The target was a cupredoxin-like domain-containing protein from Actinomycetes.

Target sequence: MALELAGSPWAASRVAQTVGFSGAPADVAAATVVGGQQMAVITARTGSYSPENVQVRSGVPTTLVVQSVGAQGCVRSFVIRGEQKVLPVHGETRVELGVLQPGRLDYACGMGMYTGVITIV

Starting nanobody, numbered sequentially along the chain: QVQLQESGGGSVQAGGSLTLSCAASGYKLGPIRSGWFRQAPGKENEGVAAIWDDNALATYADSVKGRFTISRDNAKDTVYLRMNSLKPEDTAIYYCASRFRDPLTVRSYKYWGQGTQVTVSS

In silico complex, binder last:
């Protein structure tokens, strides 16, 4: 049920999964900066990437972590900056984005049906 | 107003080839991505191929890899789907779709053509 709403629980210091009746799931990009390194996390599931907008800081070396949770179909063909990566059904894929300038970086599945954006501030 | 017009459909025998074209008009911004989709009788729509504006990355459905090639001619605002080694199961109405840069949305394809029939006989 509930499926809890949309997002997934997670991040290293948080409860990895919300089950049952907790409040609305935080569909939150976990962009954190530790030691001059930035990590942003999204979740790939069948039919979606979430959150759909992830905010990160410019000027910081950035890694995008894609967590696959039962991901099947188009979402497994992850396209960002003109490069395609094949995601596992379950597991983690790291994408090194490097130092980003302010702006917007779109990503999508291989056929372009499911999308998201990284907003770089 | 953006319009997409498919052409190049028709009938061929199995093993034959066709090239579909999708001409775009009425837009002021280049497309972010373009794709081809198809619907066979009694089946749901499926993605066939997509081409991305950044570096011309092309992606394909497994059922057409090695047989179909998507390409783009930006000077003509046209996307092509070259279909070789056609099989009866490729019979479908083929639609082109494009996503143009739009500050209000980042969602999937916004513009679709009317479709062109491809029939592959045994």
């Amino acid at each position: 049920m509930a499926l809890e709403l949309a997002g997934s629980p997670w991040a290293a210091s948080r409860v990895a999964q919300t089950v049952g009746f907790s409040g609305a799931p935080a569909d939150v990009a976990a962009a954190t900066v530790v030691g001059g390194q930035q990590m942003a996390v999204i979740t790939a599931r069948t039919g979606s990437y979430s959150p759909e907008n992830v905010q990160v800081r410019s000027g910081v070396p950035t890694t995008l972590v894609v967590q696959s949770v039962g991901a099947q179909g188009c979402v497994r063909s992850f396209v960002i900056r003109g490069e395609q990566k094949v995601l596992p059904v379950h597991g983690e894929t790291r994408v090194e984005l490097g130092v980003l300038q302010p702006g917007r970086l779109d990503y999508a599945c291989g056929m372009g049906m499911y999308t998201g954006v990284i907003t770089i501030v | 107003q953006v319009q997409l017009q498919e052409s190049g459909g028709g009938s061929v025998q199995a093993g034959g080839s066709l090239t579909l074209s999708c001409a775009a008009s009425g837009y002021k911004l280049g497309p972010i991505r373009s794709g081809w989709f198809r619907q066979a009788p009694g089946k749901e729509n499926e993605g066939v191929a997509a081409i991305w504006d950044d570096n011309a990355l092309a992606t394909y459905a497994d059922s057409v890899k090695g047989r179909f090639t998507i390409s783009r001619d930006n000077a003509k605002d046209t996307v092509y789907l070259r279909m070789n080694s056609l099989k009866p199961e490729d019979t479908a109405i083929y639609y082109c779709a494009s996503r143009f840069r739009d500050p209000l949305t980042v969602r999937s394809y916004k513009y679709w053509g009317q479709g062109t029939q491809v029939t592959v006989s045994s």

All structures and binding effects described here were predicted by computation, and none was measured.

## Variant 1

With I32K/R33F/L57N/R107Q, the nanobody was expected to be a weaker binder than the starting design. Its Arg33 had hydrogen-bonded to the backbone of target Gly112, and its Leu57 had rested against target Val79. Phenylalanine cannot make that bond, and asparagine is a poor partner for valine. The variant could not be placed reliably on the target, however, so these explanations are inferences.

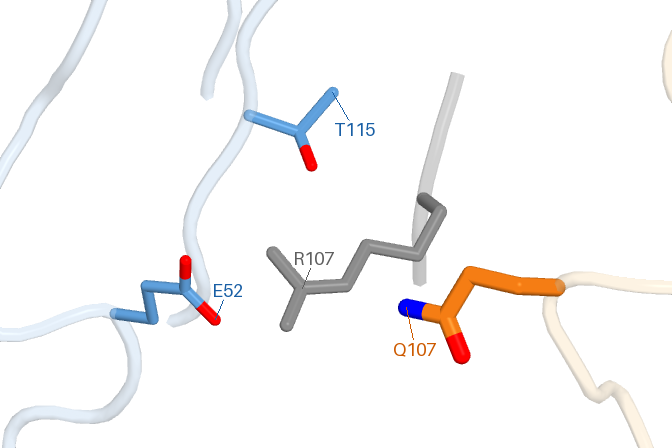
R107Q on the earlier pose, with the old side chain gray, the new one orange, and target Glu52 and Thr115 blue. Throughout, dashed lines are the polar contacts of just the one model drawn; the discussion ignores those that don't recur across predictions.

## Variant 2

A50N/W52G/D54N/Y109T was also expected to give a weaker binder. The nanobody's Trp52 had covered target Val79, Ala108, Gly110 and Gly112, while its Tyr109 lay along target Met111 to Met113. No dependable pose emerged, but removing both rings probably sacrificed much of the buried surface.

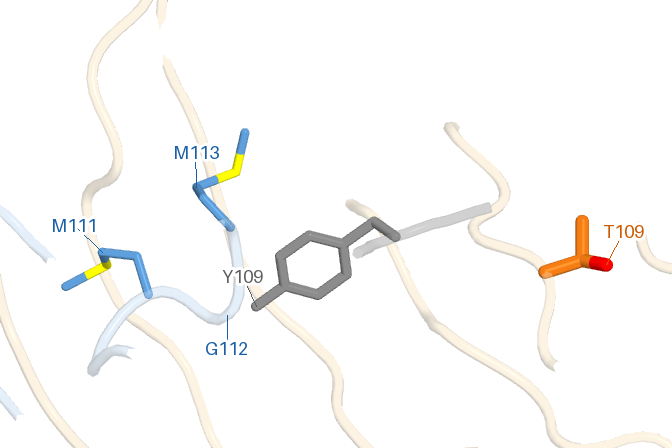
Y109T on the earlier pose, beside target Met111, Gly112 and Met113.

## Variant 3

The prediction for D54E/L57H/T59R/R107G was a weaker binder, with an uncertain pose. Binder Thr59, in CDR2, had hydrogen-bonded to the backbone of target Gly110. A long, charged arginine may not fit where a short side chain approaches the backbone so closely.

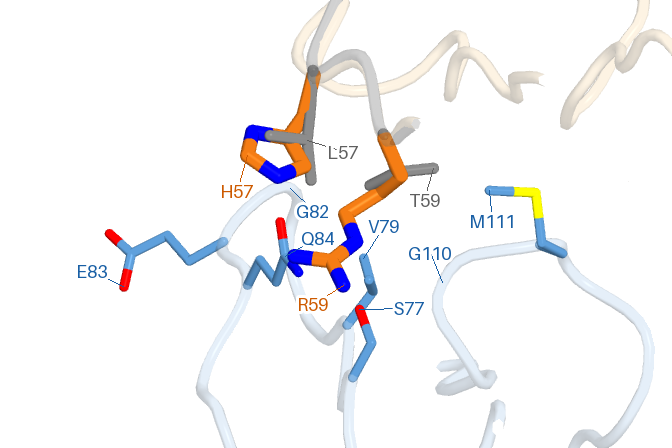
T59R and L57H on the earlier pose, near target Val79, Gln84 and Gly110.

## Variant 4

A50Y/L57F/T59I was expected to be a weaker binder, so the starting design stayed. Binder Ala50 and Leu57 had touched target Met111 and Val79, respectively. Although the new contacts were unresolved, rings could have crowded both sites, and isoleucine lacks the hydroxyl that threonine offered target Gly110.

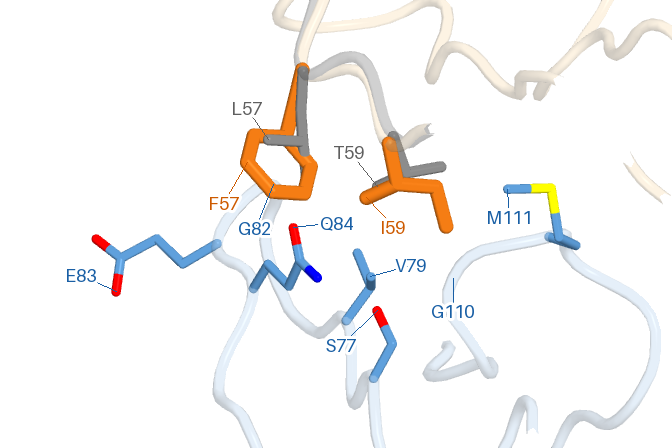
L57F and T59I on the earlier pose, near target Val79, Gly110 and Met111.

## Variant 5

W52F/N55G/R101Y/V106R was expected to be a stronger binder and became the best design so far. The binder's smaller Phe52 still covered target Val79, Gly110 and Gly112, while its Gly55 gave up a hydrogen bond to target Gly82. In CDR3, Tyr101 gained packing against target Arg104, and binder Arg106 kept the backbone bond to target Thr115.

The pose shifted, bringing nanobody framework residues Gln39 and Tyr95 against target Trp10 and Pro9, and separating binder Arg99 from target Arg104. Added packing and less charge repulsion may both have helped, but no single substitution can take the credit.

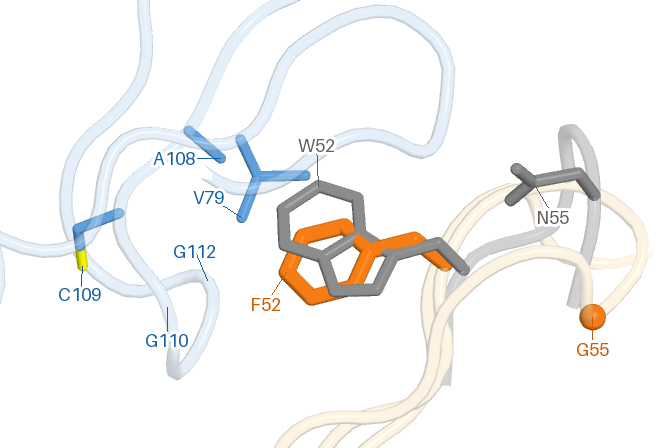
W52F and N55G, with the old binder laid onto the new pose, near target Val79, Gly110 and Gly112.

## Variant 6

F52Y/T59V/R107I/Y109F was expected to be a far weaker binder than variant 5. Binder Thr59 and Tyr109 had hydrogen-bonded to the target backbone at Gly110 and Met111. Their replacements kept similar shapes but lacked hydroxyls, a plausible cost that could not be checked without a reliable pose.

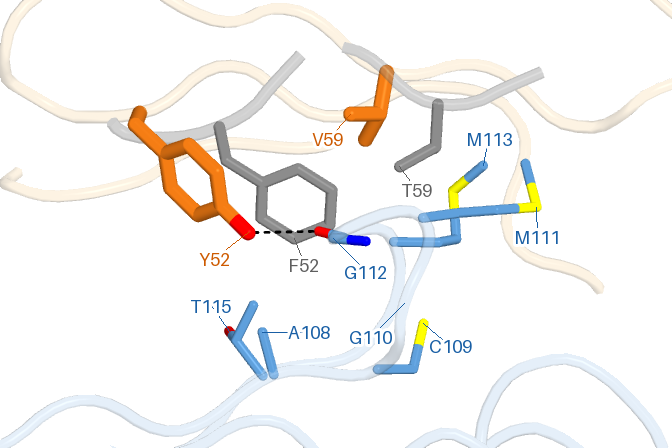
F52Y and T59V beside the target stretch from Ala108 to Met113.

## Variant 7

A56G/L104A gave what was expected to be a stronger binder, and both substitutions were carried forward. Neither binder position made steady contact with the target before or after, so the contacts do not explain the gain.

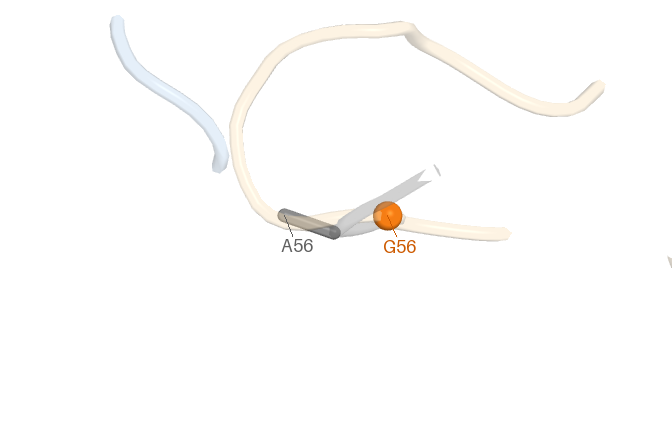
A56G, with no target residue close enough to draw.

## Variant 8

A far weaker binder than variant 7 was predicted for L29K/R33G/S34M/R106L, and its placement was unclear. Of the four original binder residues, only Arg33 had steadily touched the target, at Gly112. Glycine would remove that packing and might also loosen CDR1.

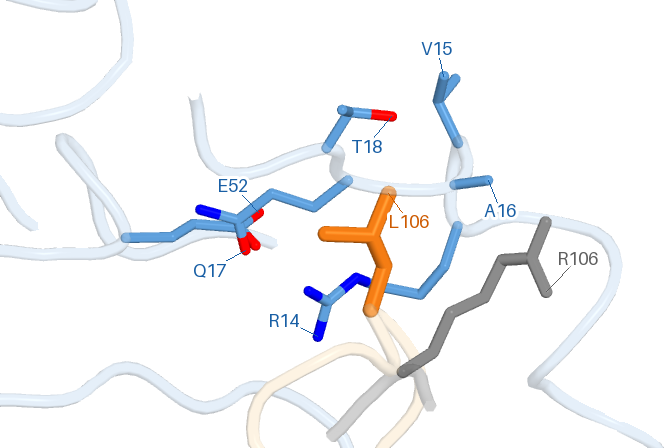
R106L on the earlier pose, near target Arg14 to Thr18 and Glu52.

## Variant 9

R33W/T59A/R106F/R107W was likewise expected to be a far weaker binder. Alanine could not keep binder Thr59's hydrogen bond to target Gly110. The three new aromatic side chains replaced arginines with limited or no steady contact, and no credible pose showed them finding partners.

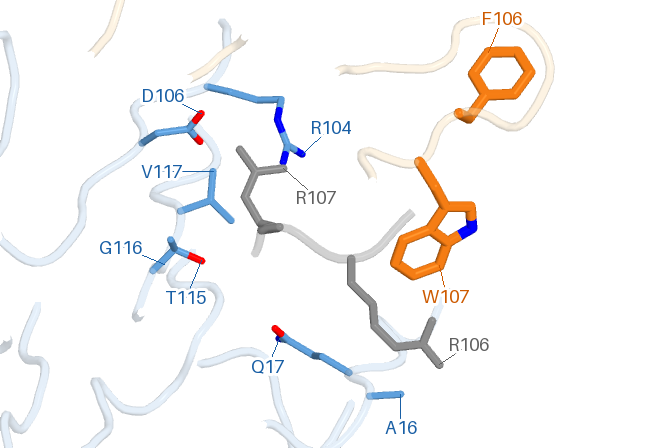
R107W and R106F on the earlier pose, near target Gln17, Arg104 and Thr115.

## Variant 10

With R33K/F52Y/L57Y/Y109L, the expectation was again a far weaker binder, without a trustworthy pose. Leucine could not reproduce binder Tyr109's hydrogen bond to target Met111. The two new tyrosines may also have pushed polar hydroxyls into the nonpolar packing around target Val79.

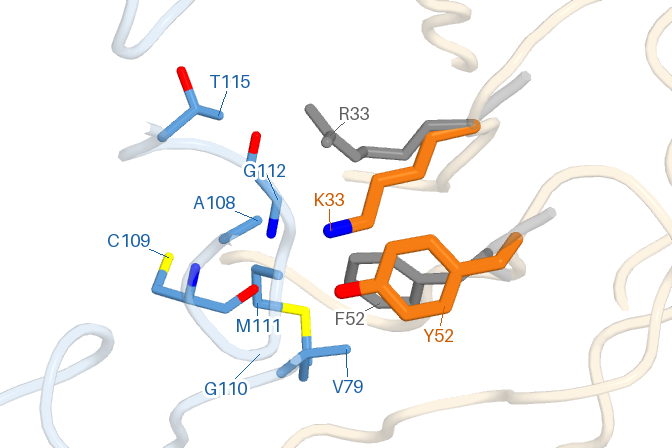
F52Y and R33K on the earlier pose, near target Val79, Gly110 and Gly112.

## Variant 11

K28T/L29D/P31L/R33V, all in CDR1, was expected to be a stronger binder and replaced variant 7 as the best design so far. The binder's Val33 still met target Gly112, its Leu31 grazed target Arg104, and its Thr28 and Asp29 made no steady contact.

As the pose shifted, binder Ile32 settled against target Asp106, and binder Arg99 hydrogen-bonded to target Thr115. These gains may have outweighed the lost contacts of binder Tyr109 with target Met111 and binder Phe37 with target Trp10. Substitutions can thus change contacts well beyond their own positions.

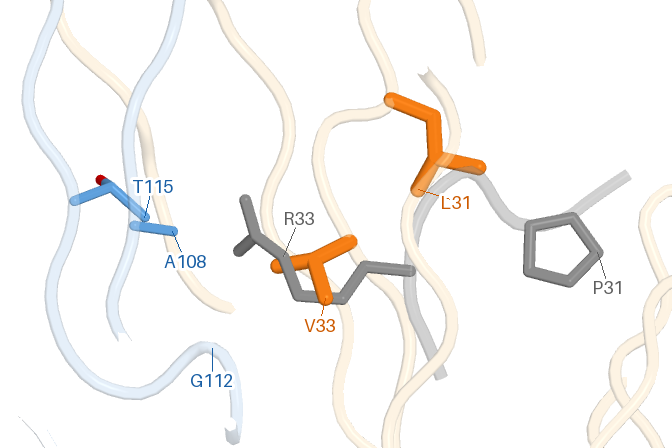
R33V and P31L, with target Ala108, Gly112 and Thr115.

## Variant 12

Compared with variant 11, V33L/R106G/Y109E/K110L was expected to be a far weaker binder. Binder Tyr109 had by then moved against target Ala16, Gln17 and Phe21. No clear pose was found, but a charged glutamate seems a poor replacement for a ring on that partly nonpolar patch.

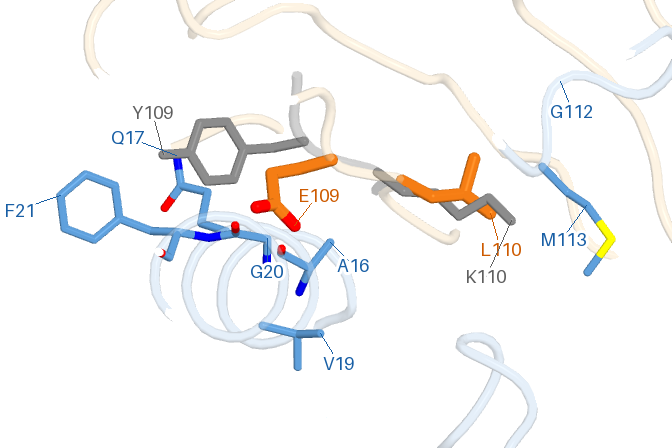
K110L and Y109E on the earlier pose, near target Gln17, Phe21 and Met113.

## Variant 13

L31W/I32K/A50Q/Y101D also yielded a far weaker predicted binder, with unresolved contacts. Binder Tyr101 had lain against target Arg104 and Val117, and binder Ile32 against target Asp106. The new aspartate and lysine offered complementary charges, but may have given up more useful packing. Glutamine could also have crowded target Met111.

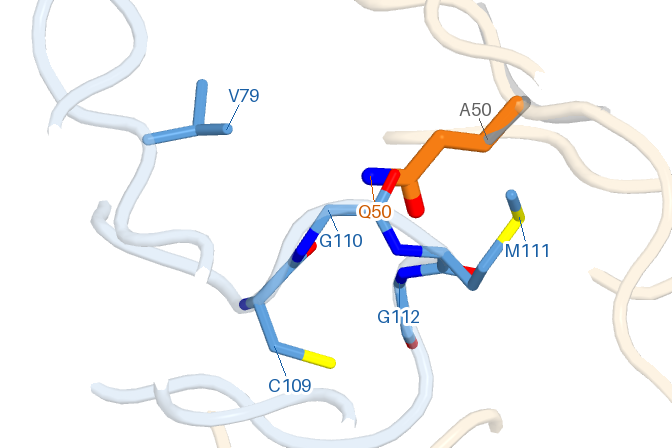
A50Q on the earlier pose, near target Val79, Gly110 and Met111.

## Variant 14

F100I/D102S/K110L was expected to be a stronger binder and was carried forward. Binder positions 100 and 102 had no steady contact before or after, and its Leu110, like the lysine, only brushed target Gly112 and Met113. The pose shifted, costing binder Val33 its contact with target Gly112 and binder Arg99 its hydrogen bond to target Thr115. These changes do not explain the gain. K110L had also appeared in variant 12, a reminder that a combination's outcome says little about each member.

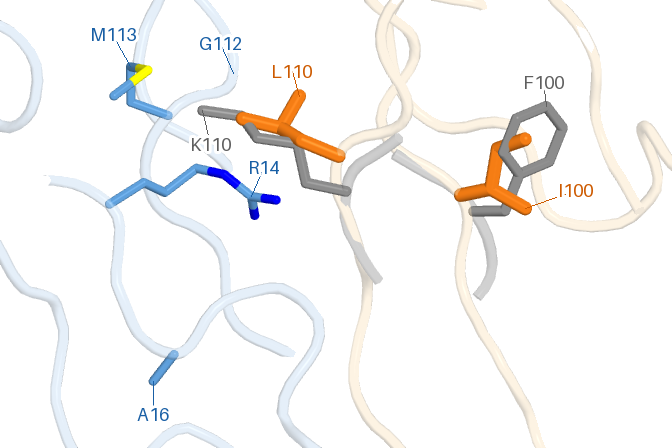
K110L and F100I, with target Arg14, Ala16, Gly112 and Met113.

## Variant 15

L57F/S108R/Y109R was expected to be a far weaker binder than variant 14. The binder's Leu57 had fitted against target Val79 and Gly82 to Gln84, its Ser108 had hydrogen-bonded to target Thr115, and its Tyr109 had touched target Val19. The new pose was uncertain, but a rigid ring and two adjacent arginines could have disturbed all three sites.

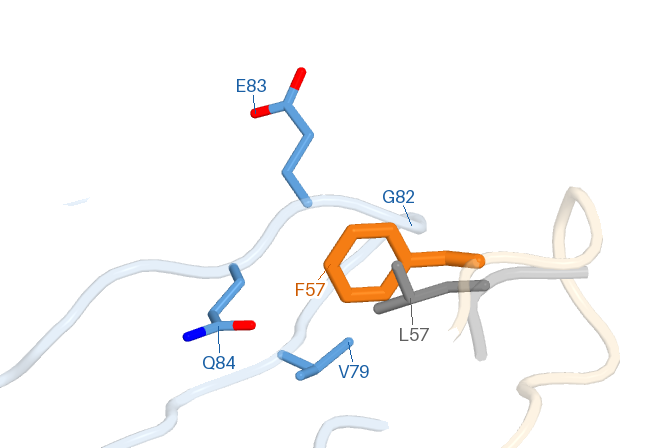
L57F beside target Val79, Gly82, Glu83 and Gln84.

## Variant 16

For G30P/R99H/T105I/R107V, a far weaker binder was expected, with no reliable placement. Binder Arg99 had hydrogen-bonded to the backbone of target Gly112 and Met113, which the shorter histidine probably could not reach. The other three positions had made little or no contact.

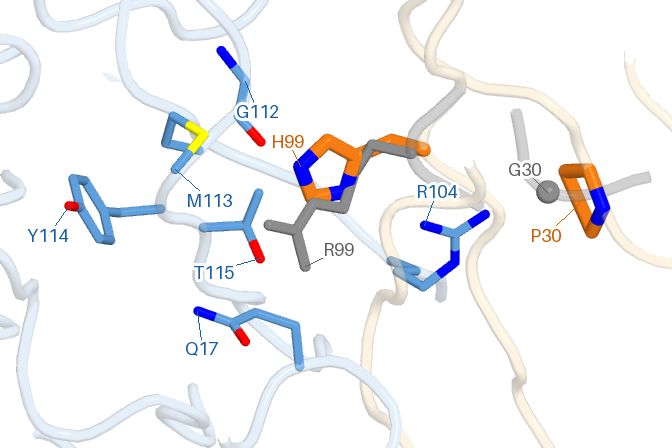
R99H and G30P on the earlier pose, near target Arg104, Gly112, Met113 and Thr115.

## The resulting design

Variant 14 was the best overall, combining the substitutions of variants 5, 7, 11 and 14. It was expected to be a far stronger binder than the starting nanobody, and its interface was modelled with confidence.

Final sequence: QVQLQESGGGSVQAGGSLTLSCAASGYTDGLIVSGWFRQAPGKENEGVAAIFDDGGLATYADSVKGRFTISRDNAKDTVYLRMNSLKPEDTAIYYCASRIYSPATRRSYLYWGQGTQVTVSS

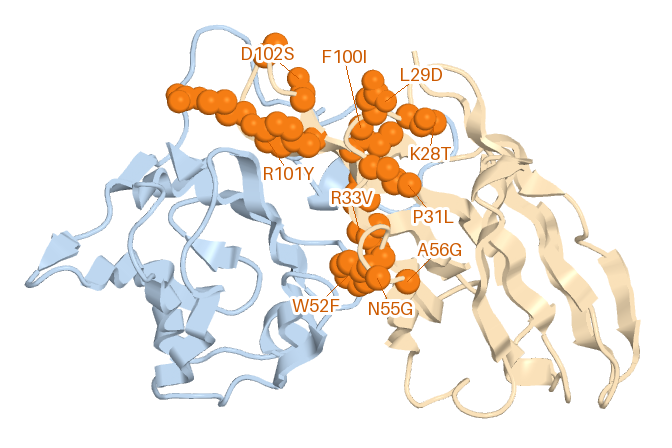
The final complex, with the target pale blue, the binder pale orange, and side chains that differ from the start as orange spheres.

## What this target wants from a binder

The predictions favored a close CDR2 fit around target Val79 and the loop beginning at Gly110. Glycines leave backbone accessible, which suits flat rings and short hydrogen-bonding side chains. On the binder, this meant a small Ala50 against target Met111, a nonpolar ring at 52, a branched Leu57 beside target Val79, and Thr59 bonded to target Gly110.

Elsewhere, the favored binder used a long Arg99 to reach the backbone of target Gly112 and Met113, and a small polar Ser108 to bond to target Thr115. Its Ile32, Tyr101 and Tyr109 supplied packing against target Asp106, Arg104 and Val19, respectively. Its framework also took part, with Phe37, Asn45 and Trp112 gathered around target Trp10.

The predictions disfavored variants that enlarged binder Ala50, put glycine or tyrosine at 52 or lysine at 32, or replaced Leu57, Thr59 or Tyr109. Those substitutions always came with others, so each warning is tentative: every variant replacing binder Arg107 also fared worse, although it made little contact. The favored variants all preserved the character of the CDR2 core while changing mostly peripheral loop residues.